Side-chain preferences at an antibody interface with a predicted nucleotidyltransferase

The surface covered by the starting antibody Fv lay mainly along a helix of the target, a predicted nucleotidyltransferase from Actinomycetaceae, where aromatic and aliphatic side chains sat among polar and charged neighbours. All structures here were modelled, and every effect on binding is a prediction rather than a measurement.

Target sequence: MPASLSCVLVGIAAEKIPSLEQLQAAEEDIRDAIKNHKGTGQFWVFGSVARGEATSSSDYDLLVEFLPGASYFNLTALEIQLSEMLGHRVDVMSSKSEGYAADHARSQAVSVDHDRSF

Starting Fv: VH: EVQLVQSGAEVKKPGASVKVSCKASGYTFTDSPIHWVRQAPGQGLEWIGGILTRYGVTKYRQKFQGRVTMTADTSTSTVYMELSSLRSEDTAVYYCARAVEQSDSSGIAIFADVWGQGTLVTVSS VL: DVQVTQSPSSLSASVGDRVTITCRSSQSVLDSDGLSSLSWYLHKPGKAPQLLIYEISNRASGVPDRFSGSGSGTDFTLTISSLQPEDFATYYCMQHPRFTLTFGQGTKVEIK

In silico complex, binder last:
């Protein structure tokens, strides 16, 4: 049964659907990664996962609170590391971003702590 | 003065690997990513990938995924790019470039402000 | 997935001419959540590429004021107001969608 060893690349391994449950299980690791990239540790979920509509091709969409002085490169490094951790593409948005997309994300954002709003 | 200095030219056979170095000086190495860009004869500039030097986090163009590895050594302020399973099409000048960010009221701009001198890699049978 | 197309691919010009190069992107900088912008580079054979313009219209340090950039959305322009002998080179625009770099195919400016 090392089918998972070679079969992960051929798609035999069960494809996990991005879920709030996976984020909850990894919560401490996610908060630590955020702190390592000039974040406070606070994050929220938005998009299809937050709406309960995720499919196997869905991304994680996270709002992240960054400390003053954080750069775009901190955000980018965090995205890449979380994508490796969770096995799905992760898109990070600063919780302090301006504009319609950010306002929309904040309006639907939930925490992994029992689905609290942003 | 910010500088990127690359290792010398390489001649390789098909199927071999090449490892090109890029030594940075004049700035805080871990604050800026390094990208690799190549130009094959008669072609334009082609992005290969980049490394965020603080944590060694990498992203590669899909066509190079599985053949390219980028690493950073913070103790020597040096980035390495290794390209394996070389083909004649990999003959090119390879450049490293520092990316910087500038923020203003319009948003965030990312651009490559300092480039290495280039390293010619020739793949011949 | 962003594609960037330059026009023209090459041009011939004389010293003193006004030269205009255009760059068109498949992704608007207005739609990029603030994480995409456009820059211009000069490249001569045997030399490293050199930054000319960043964030659409800002000249890099030491770049002469005959170089200017403009544009918005998907359409951008590099202008050389009075071409000098040292300006014969290939010019590239670049857009950075997220942590990727996408170059135009280049515009070669040759002496007439």
């Amino acid at each position: 049964m090392p089918a998972s060893l070679s079969c992960v690349l051929v798609g035999i391994a069960a494809e996990k659907i991005p879920s709030l449950e996976q984020l909850q299980a990894a919560e401490e690791d996610i908060r630590d990664a955020i702190k390592n990239h000039k974040g406070t540790g606070q994050f929220w979920v938005f998009g299809s996962v937050a709406r309960g509509e995720a499919t196997s091709s869905s991304d994680y969409d996270l709002l992240v609170e960054f400390l003053p002085g954080a750069s775009y490169f901190n955000l980018t490094a965090l995205e890449i590391q979380l994508s490796e951790m969770l096995g799905h593409r992760v898109d990070v948005m600063s919780s302090k971003s301006e504009g319609y997309a950010a306002d929309h994300a904040r309006s639907q954002a939930v925490s992994v702590d029992h689905d609290r709003s942003f | 003065e910010v500088q990127l200095v690359q290792s010398g030219a390489e001649v390789k056979k098909p199927g071999a690997s090449v490892k090109v170095s890029c030594k940075a000086s004049g700035y805080t190495f871990t604050d800026s990513p390094i990208h690799w860009v190549r130009q094959a004869p008669g072609q334009g500039l082609e992005w290969i990938g980049g490394i965020l030097t603080r944590y060694g986090v990498t992203k590669y163009r899909q066509k190079f995924q599985g053949r390219v590895t980028m690493t950073a050594d913070t103790s020597t302020s040096t980035v390495y790019m290794e390209l394996s399973s070389l083909r004649s099409e990999d003959t090119a000048v390879y450049y490293c470039a520092r990316a910087v960010e500038q923020s203003d009221s319009s948003g965030i701009a990312i651009f490559a402000d300092v480039w290495g001198q280039g390293t010619l890699v020739t793949v011949s049978s | 997935d962003v594609q960037v197309t330059q026009s023209p691919s090459s041009l011939s010009a004389s010293v003193g001419d006004r030269v205009t190069i255009t760059c068109r992107s498949s992704q608007s900088v207005l739609d990029s959540d603030g994480l995409s912008s456009l820059s211009w580079y000069l490249h001569k054979p045997g030399k490293a590429p050199q930054l000319l313009i960043y964030e659409i219209s800002n000249r890099a340090s030491g770049v002469p004021d005959r170089f200017s950039g403009s544009g918005s959305g998907t359409d951008f322009t590099l202008t050389i107001s009075s071409l000098q002998p040292e300006d014969f080179a290939t010019y590239y625009c670049m857009q950075h969608p997220r942590f990727t770099l996408t170059f135009g195919q280049g515009t070669k400016v040759e002496i007439k």

Numbering runs sequentially along each chain, and residues without a heavy-chain or light-chain label belong to the target. Initially, CDR-H3 met Tyr72 and Phe73, the light chain also contacted Tyr72, and CDR-H2 reached Ala77 and Ile80. Each candidate was made from, and compared with, the current lead, beginning with this Fv.

Heavy-chain E101H was predicted to bind far worse. The CDR-H3 glutamate had rested against Ser71, Tyr72 and Phe73 and hydrogen-bonded to the Tyr72 backbone. Histidine may have been unable to reproduce that bond, although the candidate could not be placed reliably on the target.

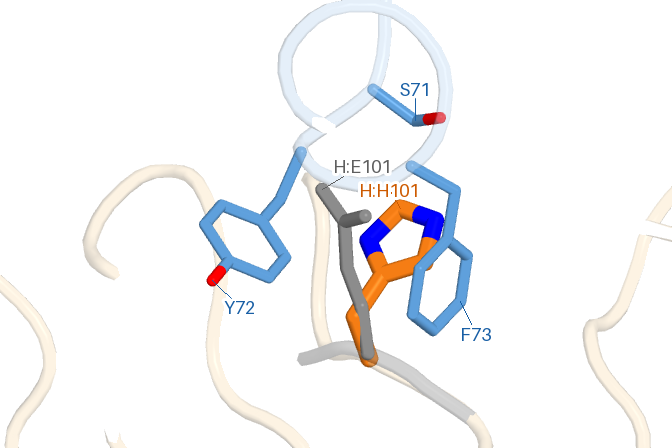
Heavy-chain E101H overlaid on the earlier pose beside Ser71, Tyr72 and Phe73, with the old side chain gray, the new one orange and target residues blue. Dashes in these pictures mark polar contacts in a single prediction; some don't hold up in repeat predictions, and the text doesn't count them.

Combining heavy-chain G56N and I110L gave a candidate predicted to bind much more weakly. The CDR-H2 glycine had made no lasting contact, whereas the CDR-H3 isoleucine had lain against Tyr72 and Phe73. No dependable pose emerged, and neither mutation could be singled out.

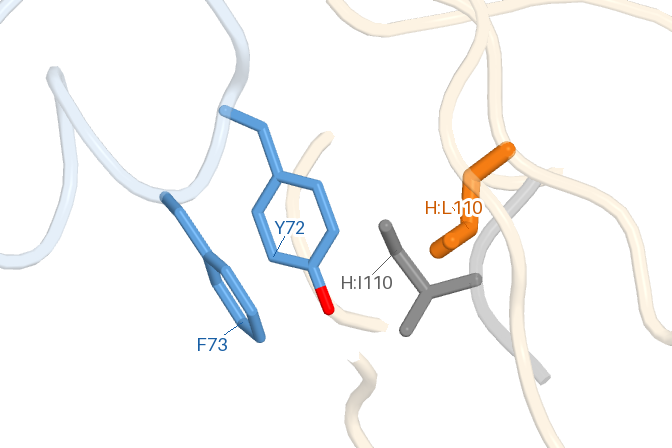
Heavy-chain I110L beside Tyr72 and Phe73.

Heavy-chain V100L with light-chain R98K was also predicted to bind far worse. The CDR-H3 valine had only grazed Phe73, while the CDR-L3 arginine had bonded to Tyr72 through its backbone and formed a salt bridge with Glu79. The new complex was too uncertain to explain the loss.

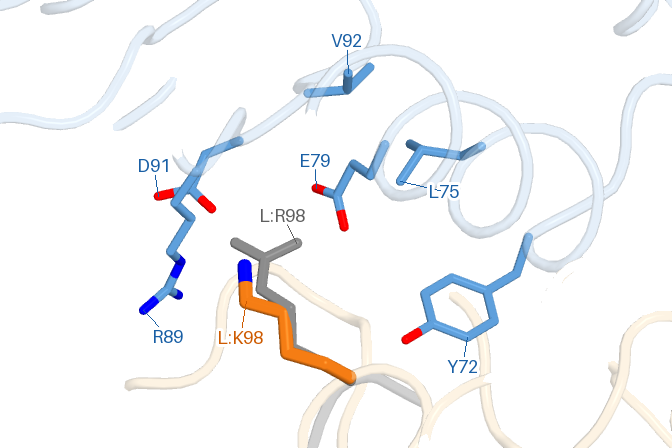
Light-chain R98K overlaid on the earlier pose near Tyr72, Glu79, Arg89 and Asp91.

With heavy-chain V100M and E101W, the Fv was predicted to bind far more weakly, again without a reliable pose. Both candidates replacing heavy-chain Glu101 thus fared badly, suggesting that its fit against Tyr72 mattered, though the methionine may have contributed here. The starting Fv remained the current lead.

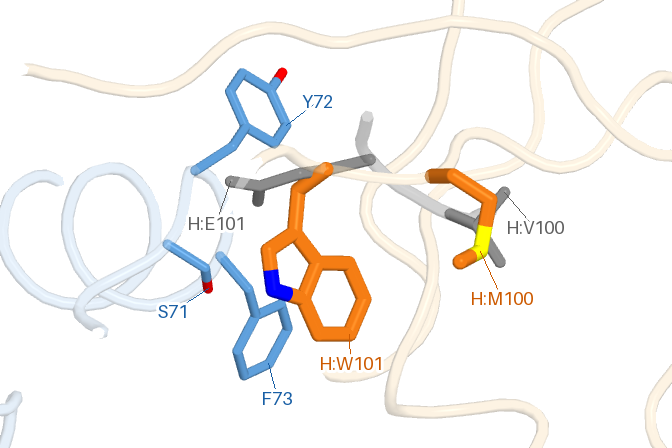
Heavy-chain V100M and E101W beside Ser71, Tyr72 and Phe73.

Light-chain H96Q with P97R was predicted to bind better and became the current lead. Neither original CDR-L3 residue had touched the target consistently. The glutamine now brushed Tyr72, and the new arginine lay near the similarly charged Arg89. Meanwhile, light-chain Arg98 gained packing against Arg89 and a salt bridge to Asp91, so an adjustment of the loop may have outweighed any repulsion.

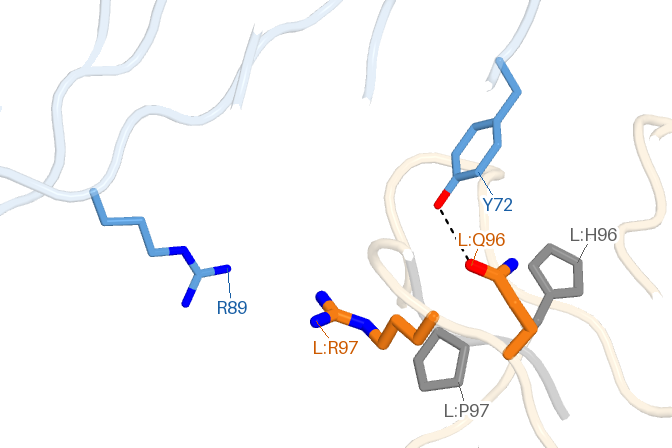
Light-chain H96Q and P97R near Tyr72 and Arg89.

The candidate carrying heavy-chain R54E and light-chain D33Y was predicted to bind more tightly, and both mutations were kept. Neither position had previously held a steady contact. The CDR-L1 tyrosine lay against Phe46 and the strand residues Asp91, Val92 and Met93, and hydrogen-bonded to Asp61, while the CDR-H2 glutamate lightly touched Lys38 and Asn74. Added aromatic packing, a more suitable charge near the lysine, or both could explain the gain.

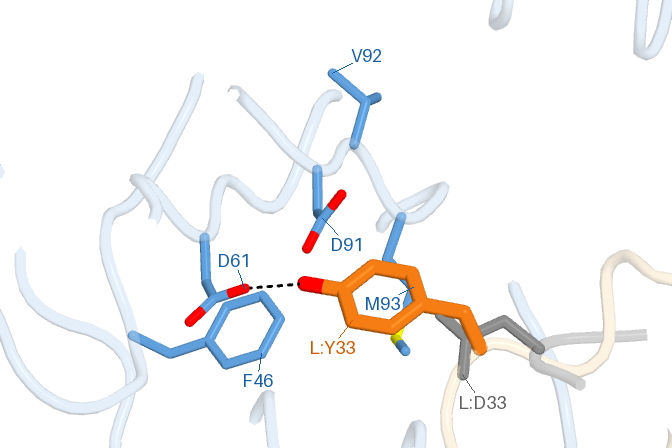
Light-chain D33Y among Phe46, Asp61, Asp91, Val92 and Met93.

Heavy-chain L52I was predicted to bind better and was carried forward. In CDR-H2, leucine had contacted Phe73, Thr76 and Ala77, and isoleucine kept only the latter two. Heavy-chain Glu54 gained a hydrogen bond to Asn74, while light-chain Tyr33 lost its contacts with Phe46, Asp61 and Asp91. Branching closer to the backbone may have seated the loop better on the helix.

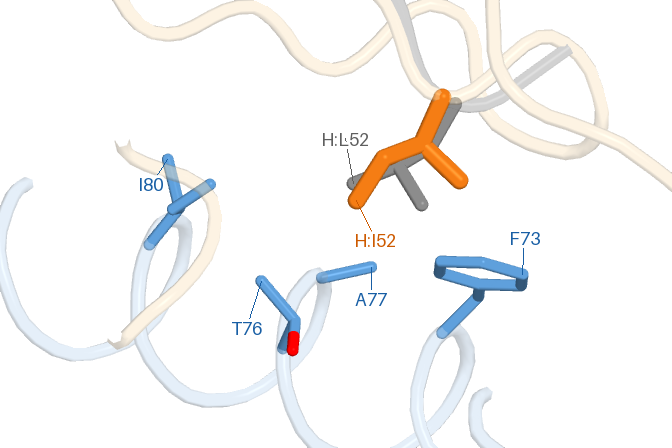
Heavy-chain L52I beside Phe73, Thr76, Ala77 and Ile80.

After light-chain F99Y, the Fv was predicted to bind worse. The CDR-L3 ring still met Thr76, but the residue's backbone hydrogen bond to Tyr72 disappeared, as did the bond and packing that light-chain Gln96 had by then made with Tyr72. Accommodating the extra hydroxyl probably shifted the loop.

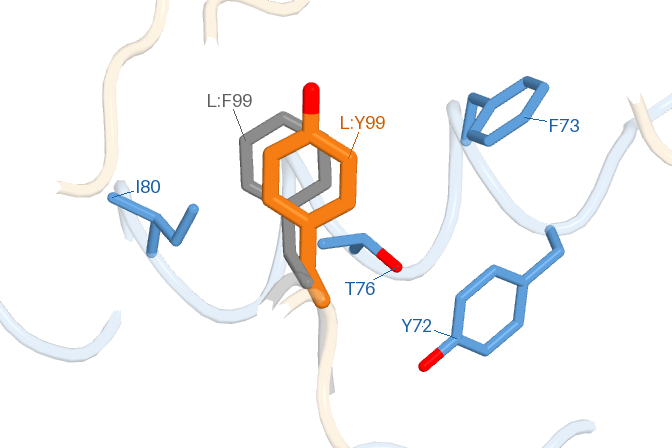
Light-chain F99Y near Tyr72, Phe73, Thr76 and Ile80.

Light-chain R98Y was predicted to bind about as well as the current lead and was not kept. The arginine's backbone bond to Tyr72 and salt bridge to Asp91 gave way to glancing contacts with Tyr72, Glu79, Arg89 and Asp91. Relief of repulsion near Arg89 may have offset those losses.

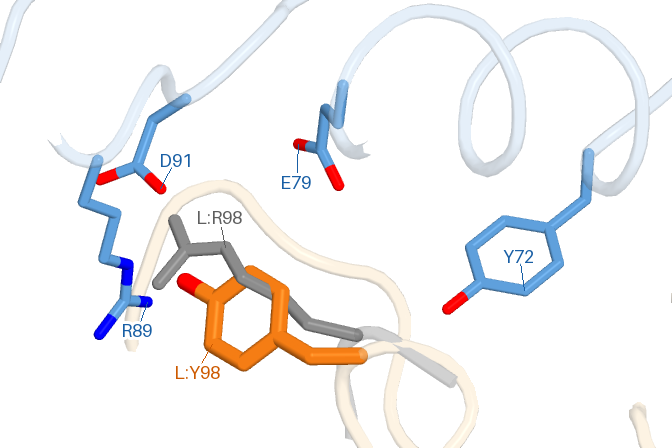
Light-chain R98Y among Tyr72, Glu79, Arg89 and Asp91.

Light-chain R98S likewise left predicted binding about the same, and arginine was retained. Serine preserved the backbone bond to Tyr72, while light-chain Tyr33 exchanged Met93 for Tyr72 and Leu75. The Asp91 salt bridge therefore appeared dispensable in this background.

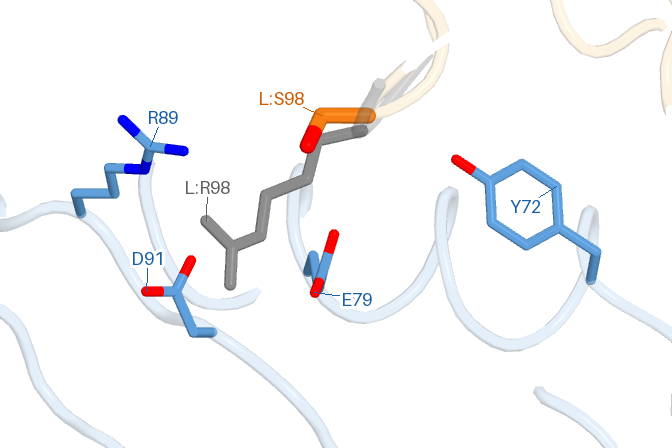
Light-chain R98S near Tyr72, Glu79, Arg89 and Asp91.

Heavy-chain K59V with I110Y was predicted to bind far worse. Valine maintained the CDR-H2 lysine's contact with Ile80, but tyrosine touched only Phe73 where isoleucine had also met Tyr72. Heavy-chain Ala99 lost its contact with Phe73 as well. The larger ring may have fitted poorly against the aromatic pair, although its effect was not isolated.

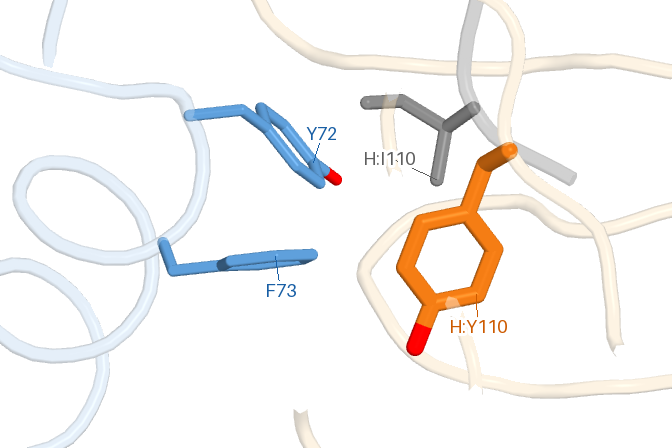
Heavy-chain I110Y beside Tyr72 and Phe73.

A candidate bearing heavy-chain K59F and A99L was predicted to bind more weakly. Phenylalanine only skimmed Ile80, against which lysine had packed, and the CDR-H3 leucine contacted Phe73 as alanine had. Light-chain Gln96 lost its packing against Tyr72 and light-chain Phe99 its backbone bond there, suggesting that added bulk disturbed the other chain's fit.

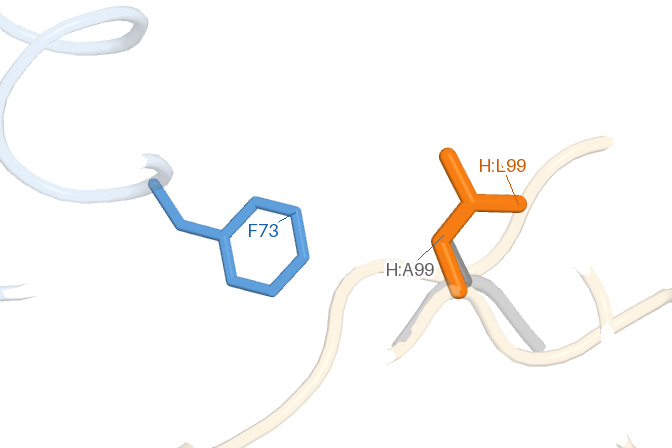
Heavy-chain A99L beside Phe73.

With light-chain Y33W, the Fv was predicted to bind about equally well, so the current lead stood. Tryptophan reached Phe46, Asp61, Asp91 and Met93, whereas tyrosine had rested on Met93 alone, and heavy-chain Tyr55 regained a bond to the Asn36 backbone. The contacts did not explain why this broader coverage brought no benefit.

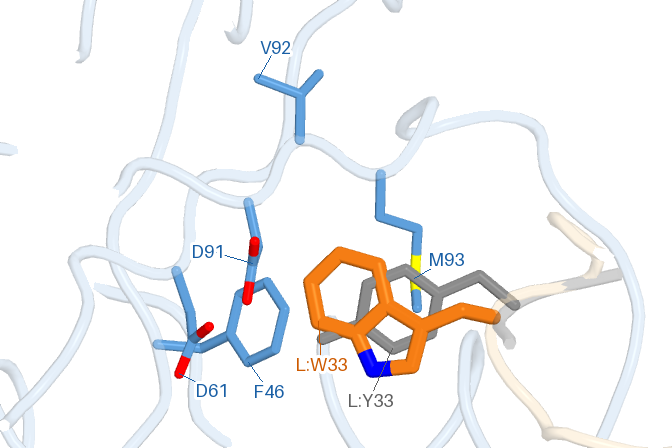
Light-chain Y33W among Phe46, Asp61, Asp91, Val92 and Met93.

Heavy-chain I110L with light-chain L35F was predicted to bind much as before and was not adopted. Leucine preserved contact with both Tyr72 and Phe73, while the CDR-L1 phenylalanine kept Tyr72 but lost Leu75. This tolerance cast suspicion on heavy-chain G56N in the earlier pairing, although the backgrounds differed.

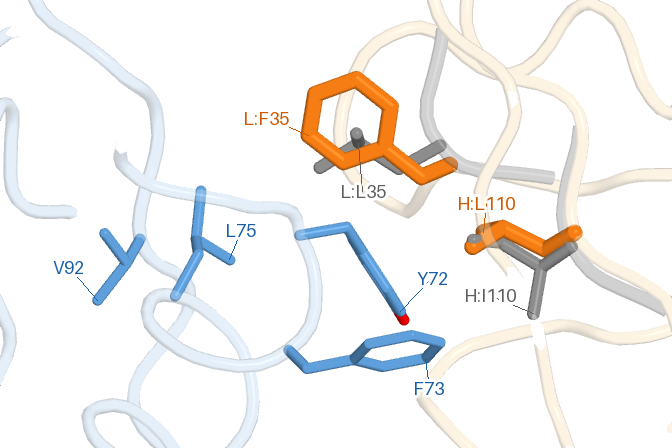
Light-chain L35F and heavy-chain I110L near Tyr72, Phe73, Leu75 and Val92.

Together, heavy-chain V57I and light-chain R98G gave an Fv predicted to bind worse. The CDR-H2 isoleucine retained Ala77 and Ile80 but lost Gln81. Glycine kept the backbone bond to Tyr72 without the Asp91 salt bridge, and light-chain Gln96 lost its hold on Tyr72. Since serine had been tolerated, glycine's flexibility or the heavy-chain mutation seemed a likelier cause than the missing charge.

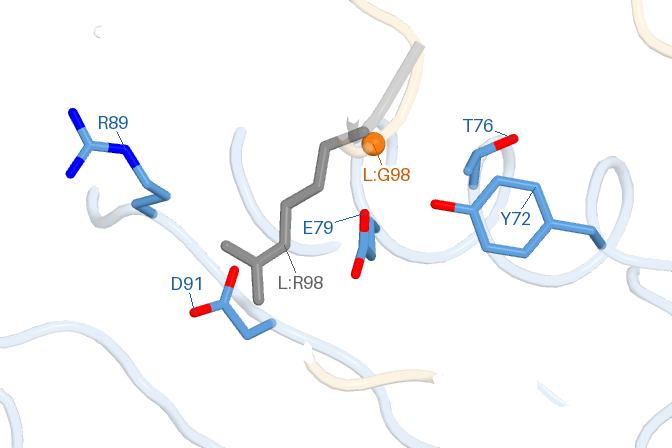
Light-chain R98G near Tyr72, Thr76, Glu79, Arg89 and Asp91.

Heavy-chain P33V with E54T was predicted to bind far more weakly. Valine still touched Phe73 from CDR-H1, but threonine made no stable contact, forfeiting the glutamate's hydrogen bond to Asn74. Loss of that bond, of proline's rigidity, or of both may have been responsible.

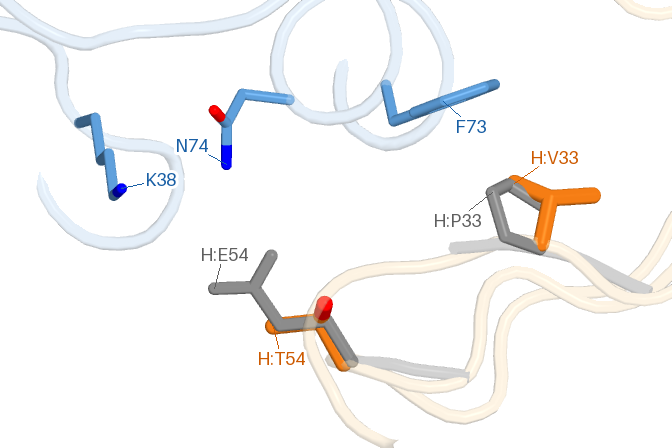
Heavy-chain P33V and E54T near Lys38, Phe73 and Asn74.

Light-chain L35W made little difference to predicted binding and was not retained. Tryptophan lay against Tyr72 and Leu75 just as leucine had, while light-chain Tyr33 recovered contacts with Phe46, Asp61 and Asp91. The site seemed to accept a larger hydrophobic side chain without rewarding it.

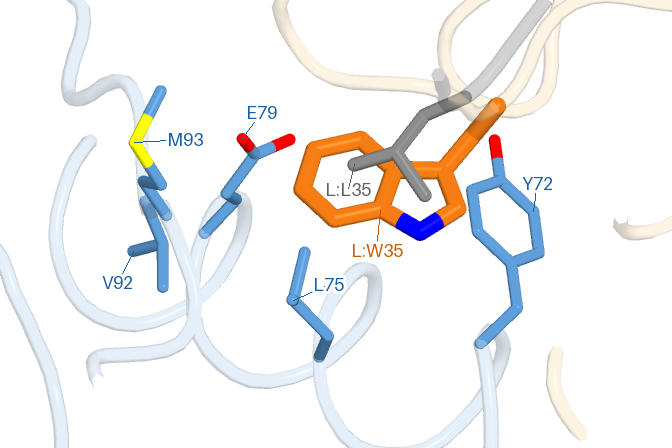
Light-chain L35W near Tyr72, Leu75, Glu79, Val92 and Met93.

The best design overall carried heavy-chain L52I and R54E with light-chain D33Y, H96Q and P97R. It was predicted to bind far better than the starting Fv, and its interface was modelled with confidence.

Final Fv: VH: EVQLVQSGAEVKKPGASVKVSCKASGYTFTDSPIHWVRQAPGQGLEWIGGIITEYGVTKYRQKFQGRVTMTADTSTSTVYMELSSLRSEDTAVYYCARAVEQSDSSGIAIFADVWGQGTLVTVSS VL: DVQVTQSPSSLSASVGDRVTITCRSSQSVLDSYGLSSLSWYLHKPGKAPQLLIYEISNRASGVPDRFSGSGSGTDFTLTISSLQPEDFATYYCMQQRRFTLTFGQGTKVEIK

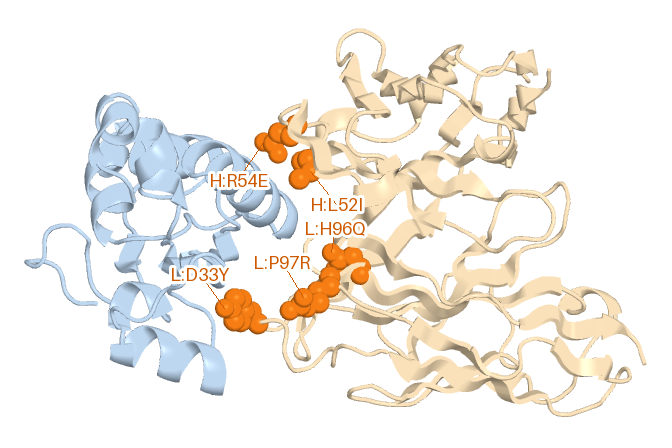
The final complex, with the target pale blue, the Fv pale orange and side chains that differ from the start shown as orange spheres.

Overall, the predictions favoured a close fit around Tyr72 and Phe73. That fit came from heavy-chain Glu101 bonding to the target backbone, compact heavy-chain Pro33 and Ala99, and an aliphatic isoleucine or leucine at heavy-chain position 110, with light-chain Gln96 and the backbone of light-chain Phe99 hydrogen-bonding to Tyr72. Along the helix, the preferred arrangement had branched heavy-chain Ile52 and Val57, heavy-chain Lys59 against Ile80, and heavy-chain Glu54 within reach of Asn74. Either tyrosine or tryptophan served at light-chain position 33 near Met93, while light-chain position 35 accepted several hydrophobic residues and light-chain position 98 did not require a charge.

The predictions disfavoured replacing heavy-chain Glu101 or adding a hydroxyl to light-chain Phe99. Less certainly, because these mutations came in pairs, they also disfavoured larger side chains at heavy-chain positions 99, 100 and 110, and glycine at light-chain position 98. Preserving the fit and hydrogen bonds along the helix appeared to matter more for predicted binding than covering additional surface with larger rings.